# Replacements in a nanobody against ribosomal protein bS6

The target was bS6, a protein of the bacterial small ribosomal subunit: MYYYENIAILDPSLGEEELSDATEKIISLITGNGGEIVKNENWGKKDLAYEIHKRTKGFYLFIVFMAPAEVIKKLEDYYKVFDPVFKFMVIKMSKKEIAALIKAMQTDEKKEEETAEEGAEVV

The starting binder was this 125-residue nanobody: QVQLVESGGGSVQAGGSLRLSCAASGSTSSLQVLGWFRQAPGKEREGVAALAKFVALLYYANSVKGRFTVSLDNAKNTVYLQMNSLKPEDTALYYCAARASRSYYLLTEDLYDYWGQGTQVTVSA

Predicted structure:
């Protein structure tokens, strides 16, 4: 079991239903093959730093998951034929990167706890 | 081995603009993320903006979003920070940083391998 970071960039012309369906399919592939979702973030439509396949915008989907190594090939093979996704990168996390993730998650949990005790605060 | 050299710092009045440059030299082909950090007097160094080359991702701290723009000139191995609508709160020593790690945690200081010397930006009321 290793930690993986997944970023998938989806076609910005897709409707909300299509984006939700695509996200569910990606998550189901990971969980259906023995993976566990650690973080699932929709970063929304963003301007790209450079043009990809004539596109200047994309929907960014960020997923951190734990899985057996064989899941990665299945996920990457799926992305190659999955039309909504036009760019992807799946990266095995290093110990240093895992430590940064854990620290970030602890900070978020502490902020929620402090806000609940002291009142509402904008993140 | 990579060296980063910042330039373009200076003093401006609130509402003004500055453009910072960071020239990279050495073994730059392995670099995947280029970032800007800043440290105000008496405060911790904080991430300002970053560009992740491998997924074309631009990221900005909430405090600078809409005012600052990161761009890259690959031919010159130079990353820029265009700073518009400057506020006194933007006063800080600004650092360029770079890393080979492709982690999407773009403003995590500990993941950066190379750092510039810093350039001072001072914004007066």
């Amino acid at each position: 079991m290793y930690y993986y970071e997944n970023i998938a960039i989806l076609d910005p012309s897709l409707g909300e239903e299509e984006l939700s369906d695509a996200t569910e399919k990606i998550i189901s592939l990971i969980t259906g093959n023995g993976g566990e979702i650690v973080k699932n973030e929709n970063w929304g439509k963003k301007d790209l730093a450079y043009e990809i396949h004539k596109r200047t915008k994309g929907f960014y989907l960020f997923i951190v998951f734990m899985a057996p190594a064989e899941v990665i090939k299945k996920l990457e093979d799926y992305y190659k034929v999955f039309d909504p996704v036009f760019k992807f990168m799946v990266i095995k996390m290093s110990k240093k990167e895992i430590a940064a993730l854990i620290k970030a998650m602890q900070t978020d949990e502490k902020k929620e706890e402090e806000t609940a005790e002291e009142g509402a605060e904008v993140v | 081995q990579v060296q980063l050299v910042e330039s373009g710092g200076g003093s401006v009045q609130a509402g003004g603009s500055l453009r910072l440059s960071c020239a990279a030299s050495g073994s730059t082909s392995s670099l995947q993320v280029l970032g800007w950090f800043r440290q105000a007097p008496g405060k911790e160094r904080e991430g300002v903006a970053a560009l992740a080359k491998f997924v074309a991702l631009l990221y900005y701290a909430n405090s600078v979003k809409g005012r600052f723009t990161v761009s890259l000139d690959n031919a010159k191995n130079t990353v820029y920070l265009q700073m518009n609508s400057l506020k006194p709160e933007d006063t800080a020593l600004y650092y360029c940083a770079a890393r080979a790690s492709r982690s999407y945690y773009l403003l995590t200081e500990d993941l950066y391998d190379y750092w510039g010397q810093g350039t001072q930006v001072t914004v007066s009321a």

Let's begin with the site. The binder's CDR2 lay against the target's A49 and Y50 loop and reached strand residues including W43, Y60 and M89. CDR3 met the target's E5, I7 and F62 on the strands, and K96, E97 and L101 on a helix.

Numbering runs sequentially along each chain and follows no antibody scheme. Every structure and every change in binding here was computed, and none was measured in the lab.

## L51->I and L57->V

The first mutant altered binder L51, which touched target A49, and binder L57, which rested on target W43, K46 and Y60. The predicted call was worse. I51 kept its contact, but V57 reached only Y60. The shorter side chain may have been the cause, though this pair alone could not show that.

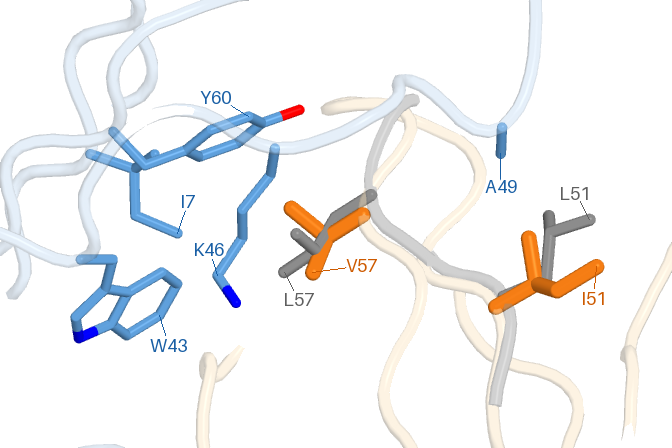
L57->V and L51->I near target W43, K46, A49 and Y60, with old side chains in gray, new ones in orange and target residues in blue. Only one of the repeated predictions is pictured each time, with dashes for its possible hydrogen bonds; the text counts only contacts that most of the models share.

## K53->R and L57->P

Back on the starting design, binder K53 made a backbone hydrogen bond to target Y50, and L57 covered target W43, K46 and Y60. The variant with arginine and proline was predicted to bind worse. P57 kept the leucine's partners, but R53 only grazed Y50, and binder V55 lost its backbone bond to Y60. Proline may have constrained the loop, although either replacement could have been responsible.

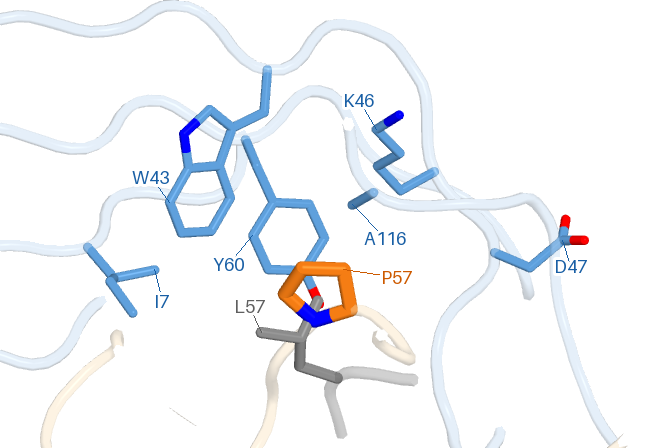
L57->P with target I7, W43, K46 and Y60.

## S101->Q

In CDR3, binder S101 hydrogen-bonded to target E97. With S101->Q, the modelled hold on the target was essentially unchanged, and serine stayed. Glutamine scarcely met E97, which suggests that the bond contributed little.

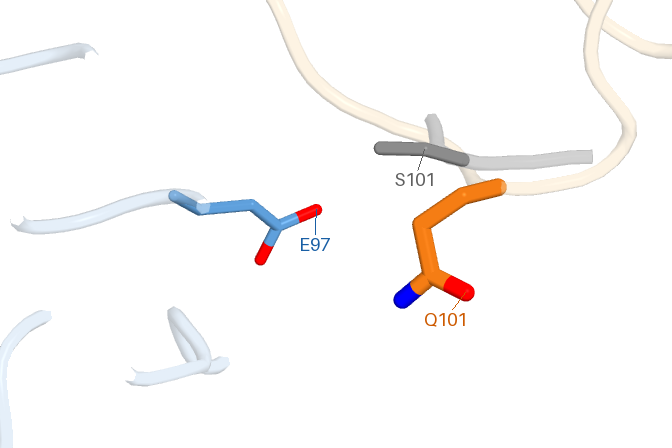
S101->Q beside target E97.

## A56->W and L58->W

Binder A56 sat against target A49 and Y50, with backbone hydrogen bonds to A49 and Y60, while binder L58 also touched A49. With tryptophan at both positions, predicted affinity dropped sharply. The binder could no longer be placed reliably, so there were no new contacts to read. Perhaps the rings were too large where the backbones came so close.

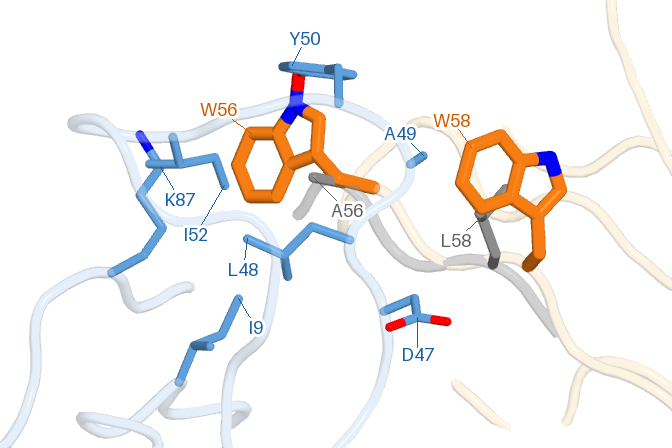
A56->W and L58->W with target L48, A49, Y50 and I52.

## L57->V

Here valine alone replaced the binder leucine that lay on target W43, K46 and Y60. Predicted binding weakened relative to the best design so far, still the starting one. V57 retained W43 and Y60 but missed K46. Valine is shorter and branches closer to the backbone, so it probably could not span the patch.

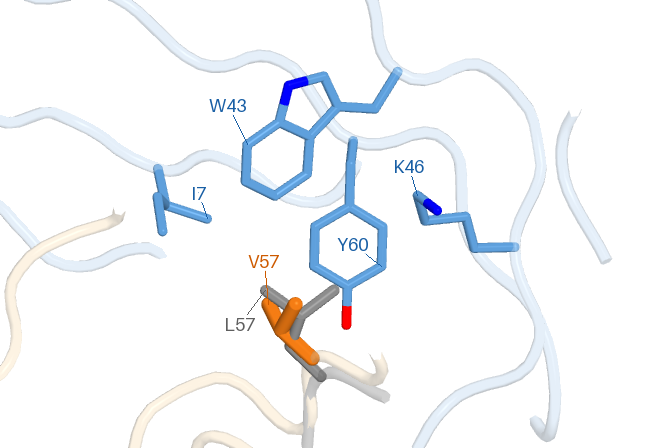
L57->V with target I7, W43, K46 and Y60.

## Y104->D

Binder Y104 touched target E5, N6, I7, F62 and I91. It also made a backbone hydrogen bond to E5 and bonded to the backbone of target M89. For Y104->D, the computed call was better, and this became the best design so far.

D104 kept the backbone bond and touched target I7, W43 and F62, although its negative charge sat near that of E5. Meanwhile, binder F54 gained backbone bonds to target Y50 and K87. Removing the ring may have let CDR2 settle enough to outweigh the repulsion.

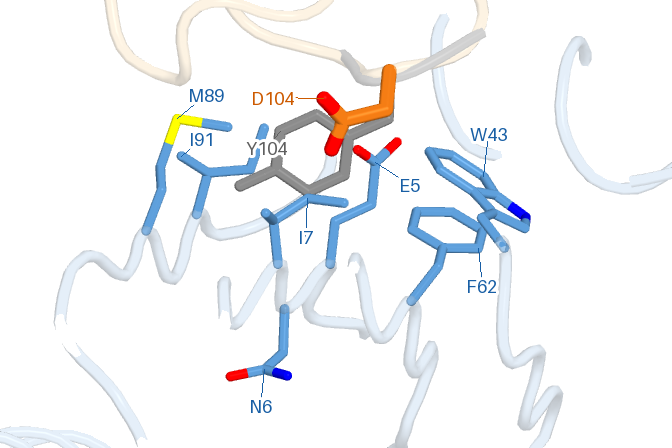
Y104->D with target E5, I7, W43, F62, M89 and I91.

## R102->Q

With D104 carried forward, binder R102 lay on target M89 and I91. The R102->Q variant was expected to bind about equally, and arginine stayed. Glutamine kept the same partners, suggesting that this hydrophobic patch did not need the positive charge.

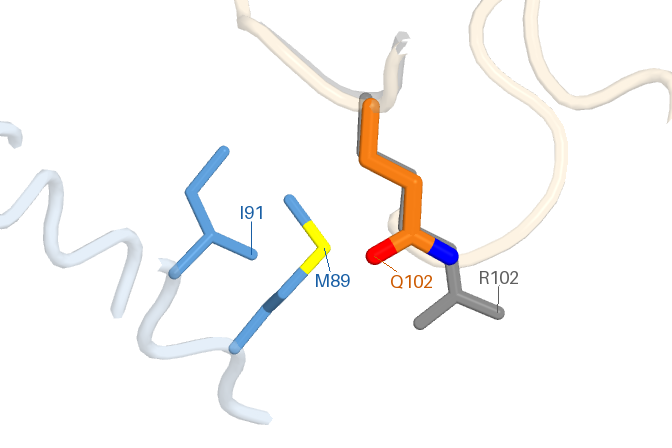
R102->Q against target M89 and I91.

## R102->I

Isoleucine then replaced the same binder arginine over target M89 and I91. The modelled hold loosened. I102 kept those contacts and added target I7 and a backbone bond to E5. However, binder S103 lost its bond to E5 and its contact with target E97, and binder F54 lost its bond to target K87. Branching near the backbone may have disturbed the loop.

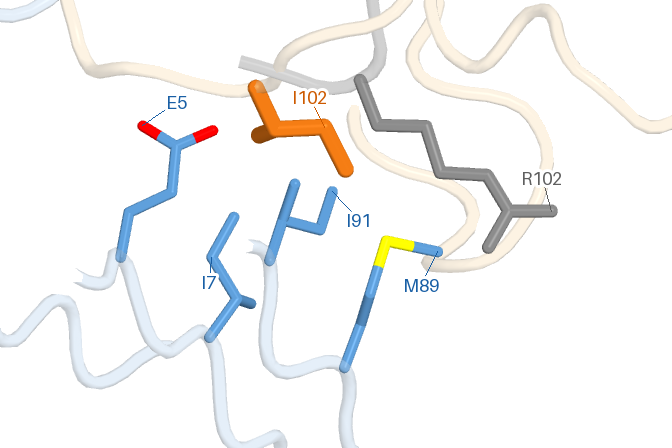
R102->I with target E5, I7, M89 and I91.

## L57->V alongside D104

In the design carrying D104, binder L57 still covered target W43, K46 and Y60. With L57->V, predicted affinity fell steeply. Valine touched only Y60, the binder shifted, and its F54, R102 and S103 each lost an interaction. Leucine therefore seemed to help position both loops.

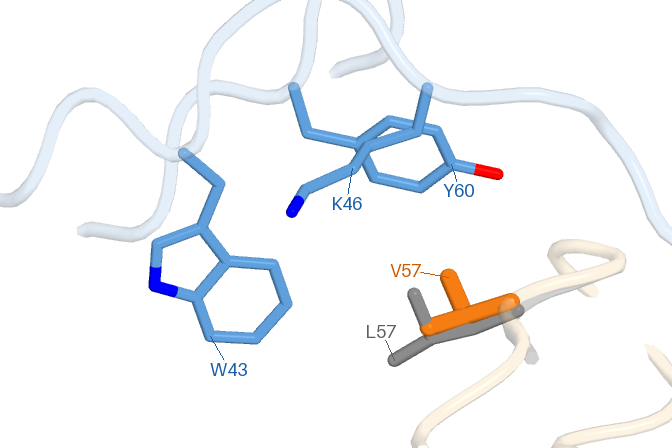
L57->V with target W43, K46 and Y60.

## F54->Y

Binder F54 leaned on target K87 and M89 and made backbone bonds to Y50 and K87. With F54->Y, predicted binding was about level with the best design so far, which kept phenylalanine. Tyrosine made the same contacts, so its hydroxyl apparently added nothing useful.

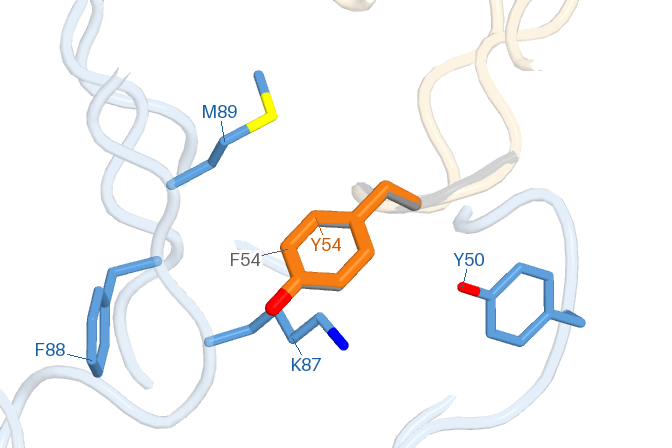
F54->Y with target Y50, K87, F88 and M89.

## D104->W

Binder D104 touched target I7, W43 and F62 and bonded through its backbone to E5. For D104->W, the predicted call was worse. Tryptophan kept that bond and removed the repulsion but lost I7. Binder F54 also lost its bond to target K87, and binder Y105 its contact with E5. The large ring probably interfered with how the loops sat.

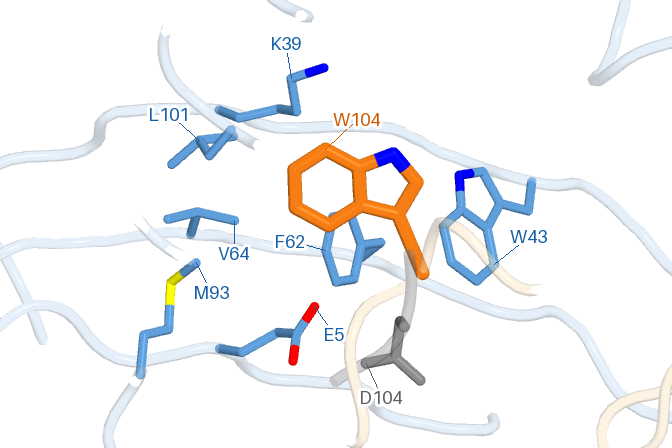
D104->W with target E5, K39, W43 and F62.

## R102->W

Tryptophan next replaced binder R102, which rested on target M89 and I91. This variant was predicted to bind worse. Yet W102 touched target E5, I7, F62 and M89 and hydrogen-bonded to E5 and E97, while binder R99 gained a salt bridge to E97. The I91 contact disappeared, as did that of binder Y105 with E5, but the contacts did not clearly explain the result.

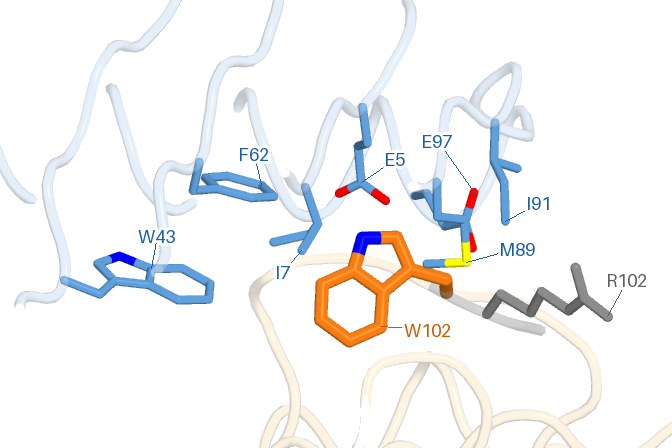
R102->W with target E5, I7, F62, M89, I91 and E97.

## D104->E

This replacement lengthened binder D104, which sat near target E5 and touched I7, W43 and F62. The computed hold was about the same, so aspartate stayed. Glutamate preserved the packing and the backbone bond, and its charge was no longer close to E5. That repulsion may have been a minor cost.

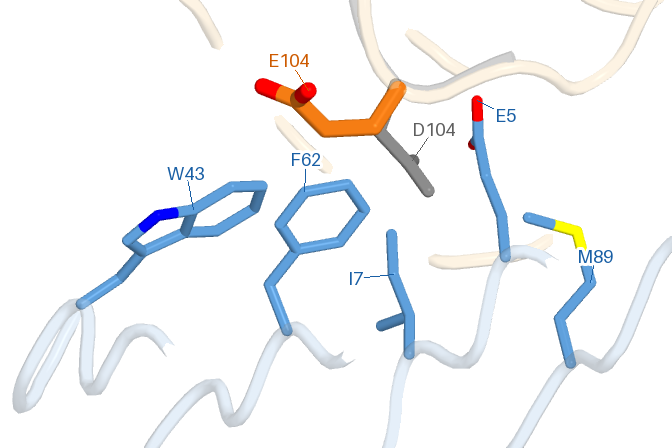
D104->E with target E5, I7, W43 and F62.

## K53->S and A56->T

Binder K53 made a backbone bond to target Y50. Binder A56 nestled against target L48, A49 and Y50, with backbone bonds to A49 and Y60. With K53->S and A56->T, predicted affinity went far down, and no dependable binding arrangement emerged. Both mutants that enlarged A56 had ended this way, which hinted at a tight space, but neither changed it alone.

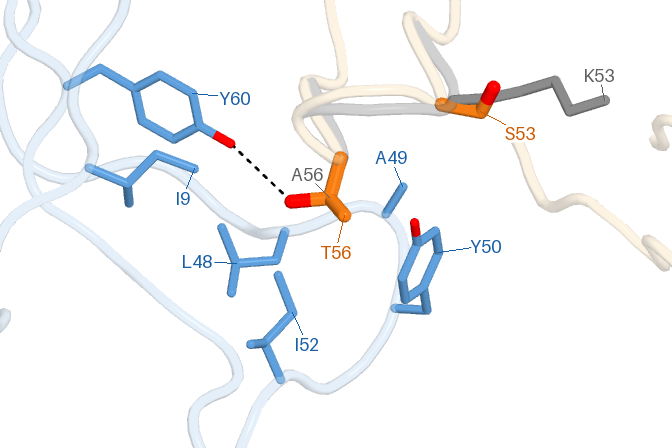
A56->T and K53->S with target L48, A49, Y50, I52 and Y60.

## Y105->L and T108->V

Binder Y105 touched target E5, F62, L101 and A104, while binder T108 only brushed target A100. With leucine and valine there, predicted binding improved on the best design so far, and both were carried forward. L105 lay along the target helix at E97, A100 and L101, while V108 remained at the margin. Leucine may have fitted that largely nonpolar surface better, but the two effects were not separated.

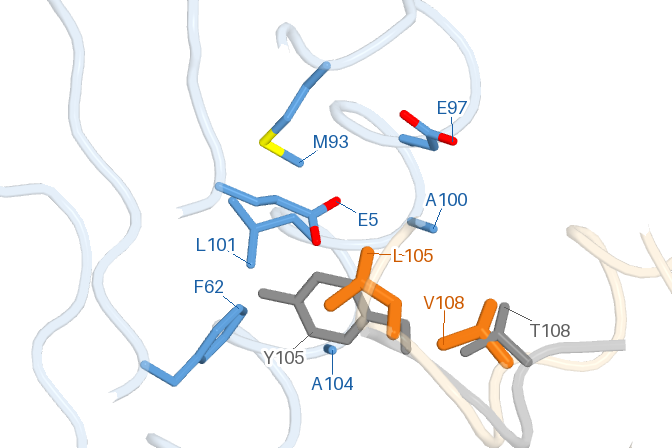
Y105->L and T108->V with target E5, F62, E97, A100, L101 and A104.

## L51->F and D104->F

Binder L51 touched target A49, and binder D104 now touched target I7 and F62, still close to the charge of E5. For phenylalanine at both positions, the computed call was better, and both were kept.

F51 stayed on A49. F104 kept the backbone bond to E5 and touched target E5, I7, F62, M89 and I91. In CDR2 and just beyond it, A56 reached target I52 and Y59 reached target W43, though F54 lost its bond to target K87. The gain could have come from that packing, from a nonpolar residue at 104, or from both.

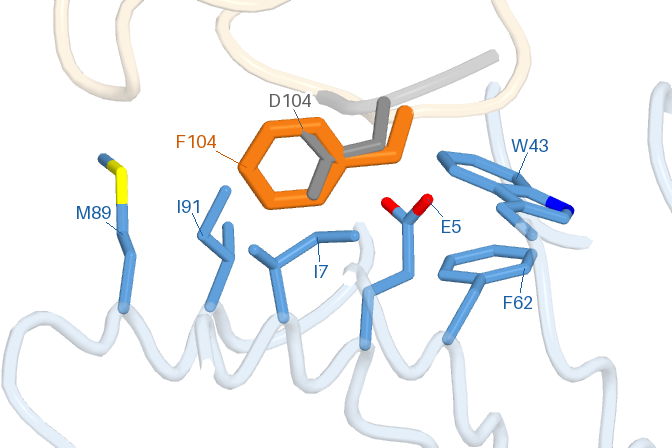
D104->F with target E5, I7, F62, M89 and I91.

## F104->G

Glycine removed the binder ring that lay across target E5, I7, F62, M89 and I91. The F104->G variant was predicted to bind better, and it was kept. G104 retained only the backbone bond to E5, while binder L105 gained contact with F62. The extra room or flexibility probably helped the neighbouring leucine settle, suggesting that the ring's contacts had been dispensable.

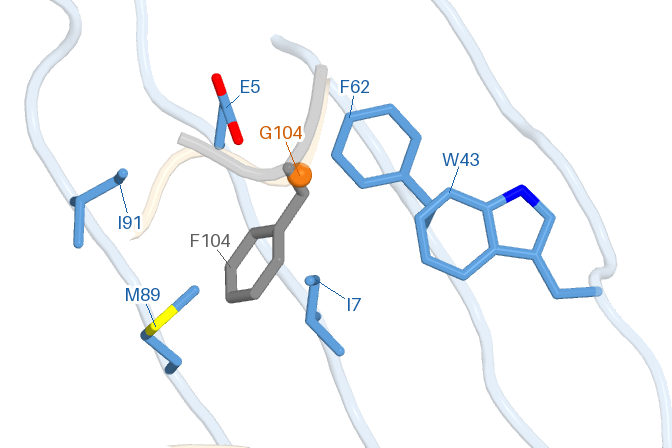
F104->G with target E5, I7, F62, M89 and I91.

## L51->F, Y104->G, Y105->L and T108->V together

The best design overall carried these four replacements: QVQLVESGGGSVQAGGSLRLSCAASGSTSSLQVLGWFRQAPGKEREGVAAFAKFVALLYYANSVKGRFTVSLDNAKNTVYLQMNSLKPEDTALYYCAARASRSGLLLVEDLYDYWGQGTQVTVSA

Its interface was modelled with confidence, and it was predicted to bind far better than the start.

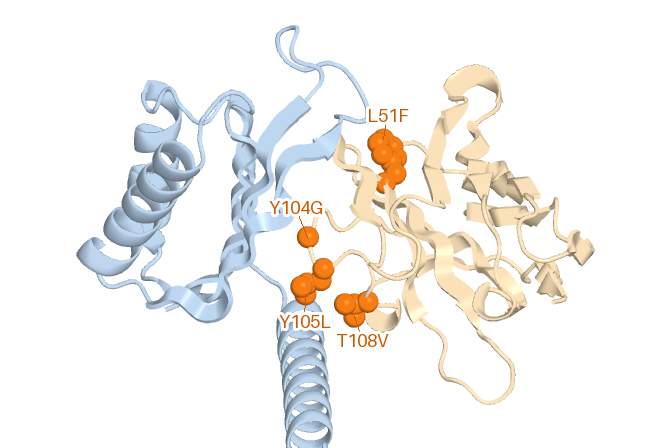
The whole final complex, with the target in pale blue, the binder in pale orange and side chains that differ from the start as orange spheres.

So what did this target want from a binder? In CDR2, the predictions favored preserving the backbone bonds from binder positions 53 to 56 to target A49, Y50, Y60 and K87. They favored leucine at 57, long enough to span target W43, K46 and Y60. Phenylalanine and tyrosine served equally at 54, and a small alanine looked safest at 56.

In CDR3, they favored glycine at binder position 104, keeping the backbone bond to target E5 without any bulk. A flexible arginine or glutamine suited 102, over target M89. Leucine at 105, between target F62 and the helix, belonged to the favored design too, although it, F51 and V108 were only introduced in paired replacements.

The predictions argued against valine at binder position 57, isoleucine or tryptophan at 102, and tryptophan at 104. Less directly, they argued against proline at 57 and larger residues at 56. Above all, they favored side chains that let both loops sit well, even when a bigger one touched more of the target.